The nanobody covers a surface of strands and loops on an S1 motif domain-containing protein from Actinomycetes, where a hydrophobic patch lies beside several arginines. No experimental data stand behind the structures or binding outcomes described here; all are predictions.

Target sequence: MSENSSWPQFVAAHAEGGVLDGVVARVLPFGAFVEVAPGIHGLLVTGAAEVPEAGTRLPVRIERIDVERRRFSLVKA

Starting nanobody, numbered sequentially along the chain: QVQLQESGGGLVQPGGSLRLSCAASGFTLNTIFSYWVRQAPEKGLEWVSTIIWINGKIYYADSVKGRFTVSRDNAKNTLYLQMNSLKPEDAAQYYCAKDDGYSDHPGHDYRGQGTQVTVSS

Here is the predicted structure of the unmutated complex.
């Protein structure tokens, strides 16, 4: 059994909701991928004018999770 | 090997329409998002629109909102940009980009060679 996979642990922990401590990992023209746990990134859409720089720390909340496809979107908290 | 190929550019008069296509090969339409950007000779890269798989939302830059529409055909692995009511300011090289989902390679999007849109009176 593999307890080292971070995705199932992330999904289980997220069942309670709340604010996550995010770090911008990859900048996009319309937002960013934000790392919220080791190896776990969510998509933050900001629009072109509010794109954060890589390495920026910011509070986020999960907007929607697709567990099956291992994807989720974020909003600023 | 991942490839994107934009097509459908050309010369139109102001007020005209064009439909751009972005065909993808080497990965599937299970991407987190796809987007269009454009570049005019005097300007840097300008974001145009994004479609996001996970929430089904489509976002547009204010400068094109109401005139441009993004769509896609999963069976053809192709993204489209319908451009109506074209203005001289829309003239640019248009590029599509796609992300390959939860890839382990950091910070890479895939973008084609682009297709030229020219709007002249």
């Amino acid at each position: 059994m593999s307890e080292n996979s971070s995705w199932p642990q992330f999904v289980a922990a997220h069942a309670e909701g709340g604010v996550l401590d995010g770090v911008v990992a990859r900048v996009l023209p319309f937002g960013a991928f934000v790392e919220v746990a080791p190896g776990i990134h969510g998509l933050l859409v900001t629009g072109a004018a509010e794109v954060p720089e890589a390495g920026t720390r910011l509070p986020v909340r999960i907007e929607r999770i697709d567990v099956e496809r291992r994807r989720f979107s974020l909003v600023k908290a | 090997q991942v490839q994107l190929q934009e097509s459908g550019g050309g010369l139109v008069q102001p007020g005209g329409s064009l439909r751009l296509s972005c065909a993808a090969s080497g990965f599937t339409l299970n991407t987190i998002f796809s987007y269009w950007v454009r570049q005019a000779p005097e300007k840097g890269l300008e974001w145009v629109s994004t479609i996001i798989w996970i929430n089904g939302k489509i976002y547009y830059a204010d400068s094109v909102k109401g005139r441009f529409t993004v769509s896609r055909d999963n069976a053809k692995n192709t993204l489209y940009l319908q451009m109506n009511s074209l203005k001289p300011e829309d003239a640019a090289q248009y590029y599509c980009a796609k992300d390959d989902g939860y890839s382990d390679h950091p910070g890479h999007d895939y973008r084609g060679q682009g297709t030229q849109v020219t709007v002249s009176s």

Binder F33, in CDR1, rests on the patch formed by target L28, F30, F33 and L43. CDR2 extends toward target E63 and R64, while CDR3 meets target R26 and R71. Each variant is made from, and compared with, the current lead, initially this starting design.

I32D places an acid in CDR1, where isoleucine touches target F33 and R71. In this variant, predicted recognition of the target is intact. The aspartate forms a salt bridge with R71 but leaves the aromatic ring, plausibly an even trade. The mutation is not kept.

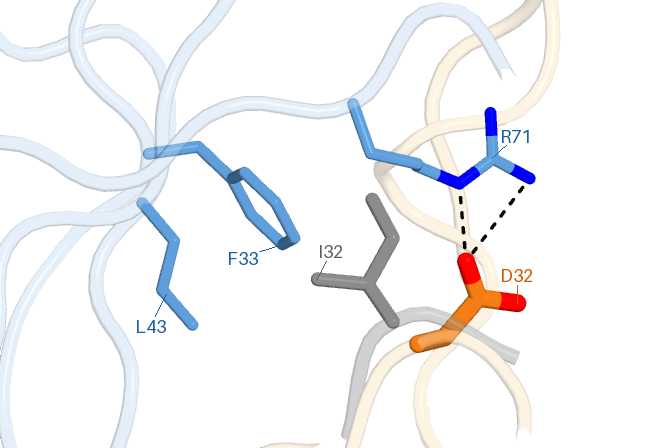
I32D is shown near target F33, L43 and R71, with the old side chain gray, the new one orange and target residues blue. Here and below, any dashes link polar atoms that lie close in one sampled model; the text follows the consensus of the predictions, so the two can differ.

Y102E replaces a CDR3 tyrosine that lies against target R71. Its computed effect on binding is neutral, and the lead stands. A salt bridge to the same arginine apparently makes up for the lost ring.

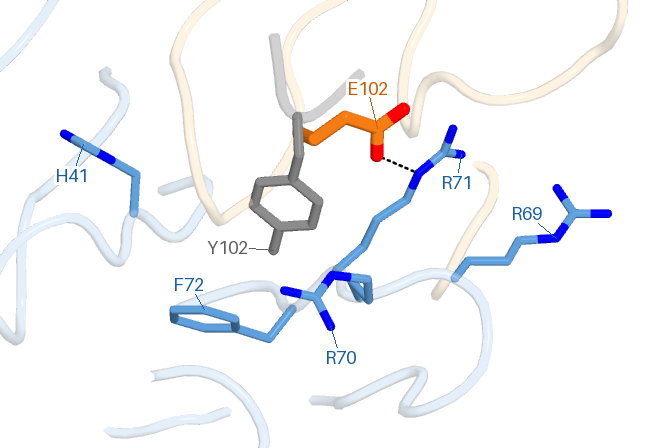
Y102E is shown with target H41 and R69 to F72.

I32M substitutes a flexible side chain for the isoleucine contacting target F33 and R71. The change seems to do nothing to predicted binding and is set aside. Methionine also reaches target L43, and binder S103 gains hydrogen bonds to the backbone of target H41 and F72, so added contacts need not bring a benefit.

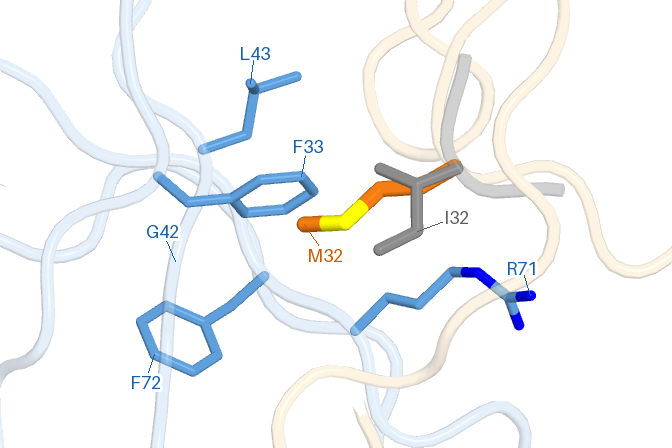
I32M is shown beside target F33, L43 and R71.

N30D, I32L and Y102D alter three binder residues that touch target R71, the first through a backbone hydrogen bond. On balance, predicted binding is unaffected, and none is retained. Binder D30 preserves that bond and L32 adds target L43, while D102 only grazes target R69 to R71; gains and losses may cancel.

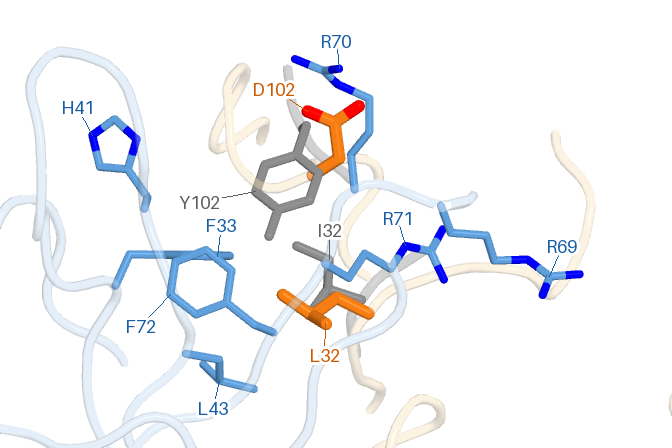
I32L and Y102D are shown with target F33, L43 and R69 to F72.

I32E tries a longer acid in place of the isoleucine against target F33 and R71. The prediction is that it does nothing to binding, so the lead is unchanged. Like aspartate, glutamate exchanges nonpolar contact for a salt bridge with R71, seemingly of similar worth.

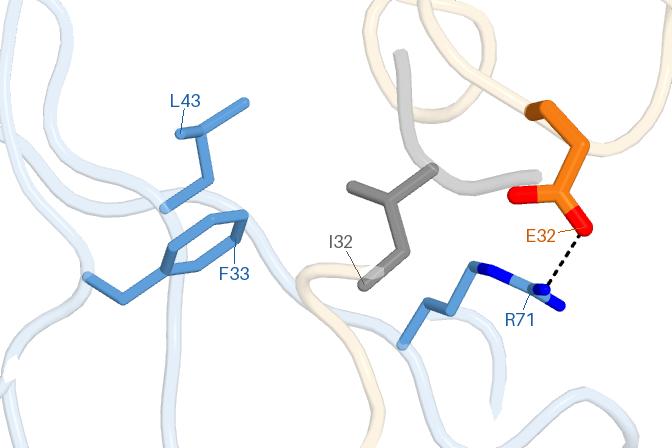
I32E is shown near target F33, L43 and R71.

D99A removes a CDR3 carboxylate that pairs with target R26 and lies against target F33. In the D99A variant, modelled recognition is preserved, though the mutation is not adopted. Alanine scarcely reaches either residue, suggesting that this salt bridge contributes little.

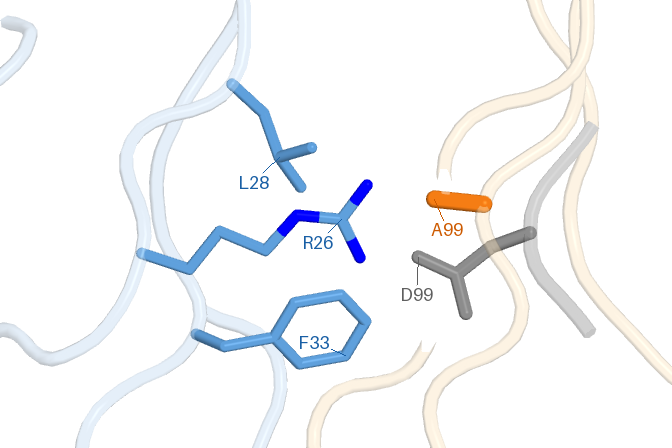
D99A is shown with target R26, L28 and F33.

G107W adds bulk at a CDR3 glycine that only brushes target R26. The predicted effect is neutral, and the starting design remains the lead. Tryptophan engages R26 no further, while binder Y35 and V37 lose their contacts with the target's P29–F30 loop at no evident cost.

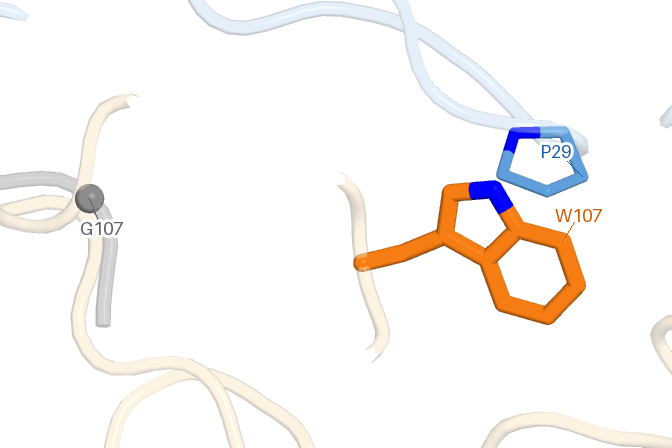
G107W is shown with target P29, the old binder laid onto the new pose.

F33Y, D99N and S103A change, respectively, the binder's ring on the hydrophobic patch, its acid paired with target R26, and a CDR3 serine without a stable contact. Together they seem to help greatly in the prediction, and this variant becomes the current lead. Binder Y33 keeps the patch, and N99 gives up the salt bridge. Binder A103 settles against target W7 and F72 and forms main-chain hydrogen bonds with target H41 and R70, while binder N30 gains a hydrogen bond to target R71. Anchoring of CDR3 is a plausible cause, although no single mutation can be credited.

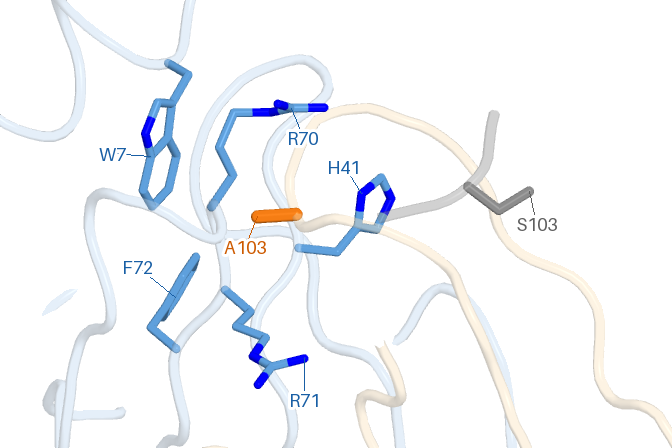
S103A is shown with target W7, H41, R70 and F72, the old binder laid onto the new pose.

N30Q lengthens the CDR1 amide that now hydrogen-bonds to target R71. The result is poorer predicted binding, so asparagine stays. Glutamine makes only glancing contact with target R69 and R71, probably because the extra methylene carries its amide out of position.

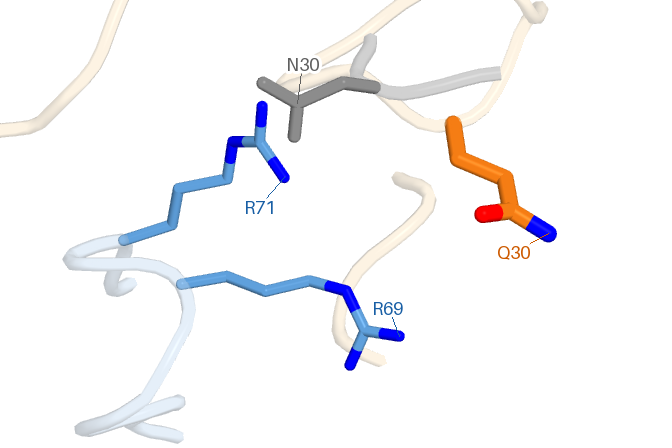
N30Q is shown beside target R69 and R71.

Y33A, N55I and A103G involve all three binder loops: Y33 covers the patch, N55 hydrogen-bonds to target E63, and A103 touches target W7 and F72. The combination is predicted to reduce binding sharply and is discarded. Binder A33 reaches only target F30, I55 loses the hydrogen bond, and G103 keeps its main-chain pairing but not the nonpolar contacts. Each loss may contribute.

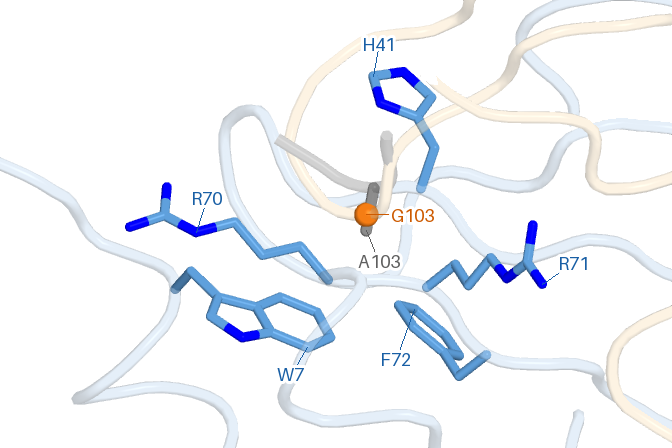
A103G is shown with target W7, H41, R70 and F72.

Y33F, A103G and D104I remove the hydroxyl from the ring on the patch, the methyl against target W7 and F72, and the charge paired with target R70. In this variant, predicted recognition is poorer, and the lead holds. Binder F33 retains the patch, while I104 takes over the contact with W7 and the main-chain bonds formerly made by A103. This shifted register apparently fails to repay what is lost, including the salt bridge.

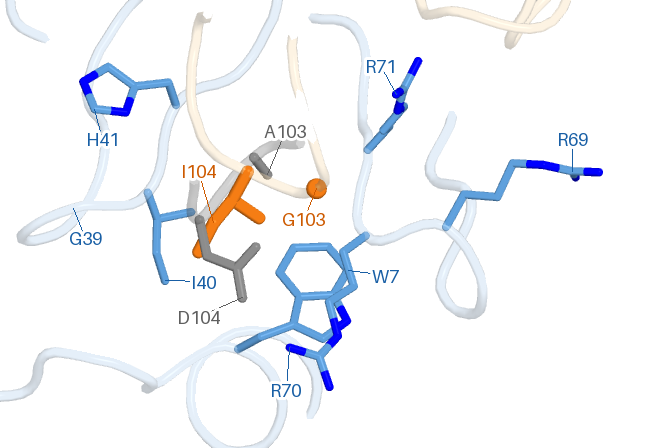
D104I and A103G are shown near target W7, I40, H41 and R70.

A103G alone deletes the binder methyl group lying against target W7 and F72. Its effect on computed binding is detrimental, so alanine is retained. Glycine here has only marginal contact with target H41, R70 and R71. The methyl probably supplies useful packing and steadies a backbone pairing that glycine achieves in only some variants.

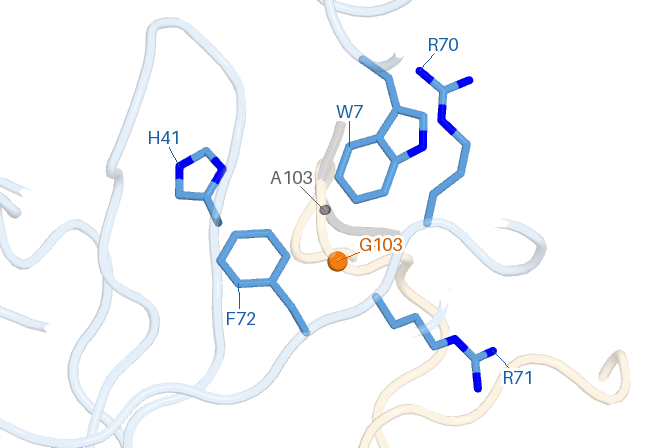
A103G is shown among target W7, H41 and R70 to F72.

Y33F, I52W and D104R alter the ring on the patch, a CDR2 isoleucine touching target L43 and V45, and the acid paired with target R70. These changes seem to hurt predicted binding severely and are dropped. Binder F33 keeps the patch, W52 trades V45 for target F72 and S73, and R104 sits close to the like-charged R70. Repulsion is a likely contributor, though the bulk of tryptophan may also matter.

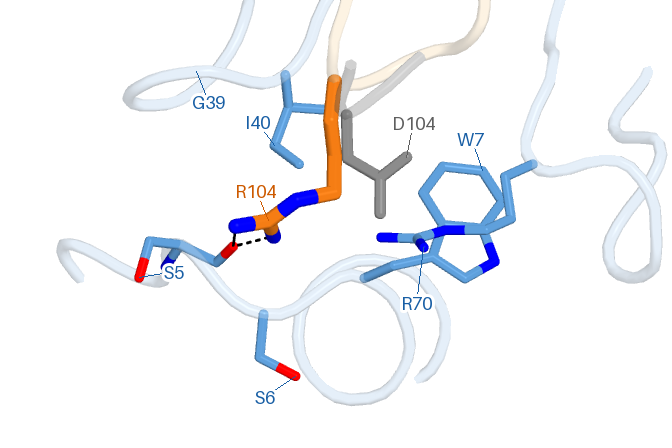
D104R is shown with target W7, I40 and R70.

Y33G, W53P and N55V replace the ring on the patch, a CDR2 tryptophan that skims target R71, and the asparagine bonded to target E63. The net result is poorer predicted binding, and the lead is unchanged. Neither G33 nor P53 of the binder holds a lasting contact, and V55 touches E63 without a hydrogen bond. Uncovering the patch may be responsible, but cannot be separated from the CDR2 changes.

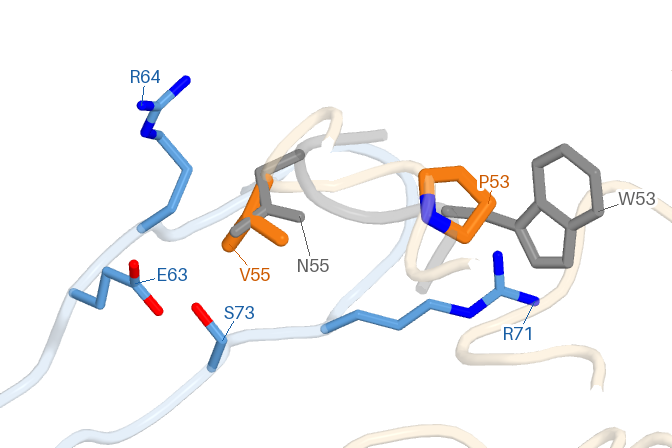
N55V and W53P are shown near target E63, R64, R71 and S73.

I32L moves the branch point of a side chain that, in the current lead, touches only target F33. It is predicted to enhance binding, and the variant becomes the current lead. Leucine also reaches target R71, which gains backbone hydrogen bonds from binder D100 and G101, while its bond with binder N30 shifts to the backbone. Leucine may help seat the arginine between CDR1 and CDR3. Its earlier appearance with N30D and Y102D brings no gain, so the benefit probably depends on context.

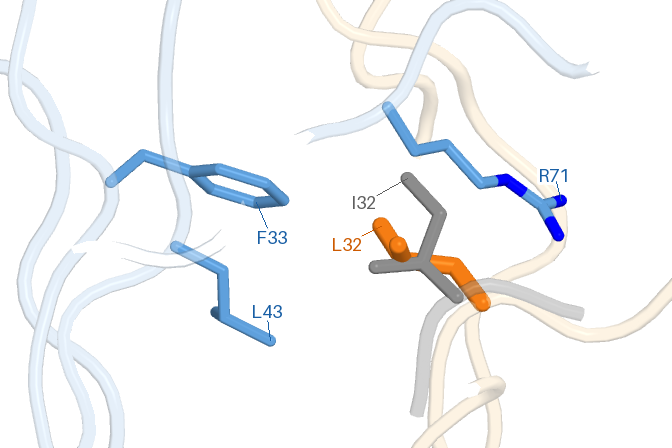
I32L is shown beside target F33, L43 and R71.

Y33A, Y102D and A103G remove the ring on the patch, the ring against target R70, and the methyl touching target W7 and F72. In this variant, modelled recognition is far poorer, and the mutations are rejected. Binder A33 and D102 hardly meet the target, G103 keeps only its main-chain pairing, and the bonds from binder D100 and G101 to target R71 disappear. A new salt bridge between binder D109 and target R26 apparently cannot offset so much lost packing.

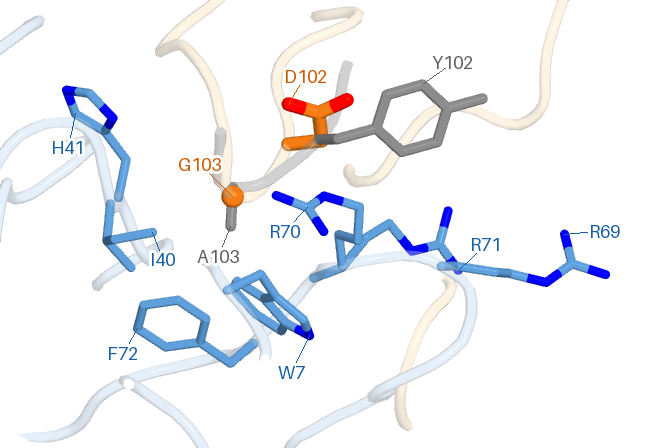
A103G and Y102D are shown with target W7, H41 and R69 to F72.

The best design overall carries I32L, F33Y, D99N and S103A, and is predicted to bind far better than the starting nanobody.

Final sequence: QVQLQESGGGLVQPGGSLRLSCAASGFTLNTLYSYWVRQAPEKGLEWVSTIIWINGKIYYADSVKGRFTVSRDNAKNTLYLQMNSLKPEDAAQYYCAKNDGYADHPGHDYRGQGTQVTVSS

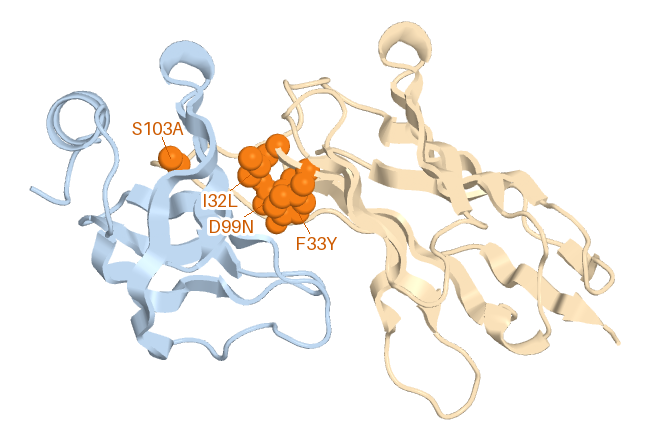
The final complex is shown with the target pale blue, the binder pale orange and side chains that differ from the start as orange spheres.

The predictions favor a binder that covers the hydrophobic patch and lays its CDR3 backbone against target H41 and R70. Single mutations give the clearest preferences: alanine over glycine at binder position 103, against target W7 and F72; leucine over isoleucine at 32 in the improved background, against target F33 and R71; and asparagine over glutamine at 30, beside target R71.

Combined mutations suggest, less firmly, an aromatic ring at binder position 33, where tyrosine and phenylalanine make the same contacts, and an acid at 104 facing target R70. Salt bridges from binder positions 32 or 102 to target R71 offer no predicted advantage in the starting design, and the one from position 99 to target R26 appears dispensable. The changes to avoid, on these predictions, are shrinking binder residues 33 or 103, lengthening the amide at 30, and placing a positive charge next to target R70.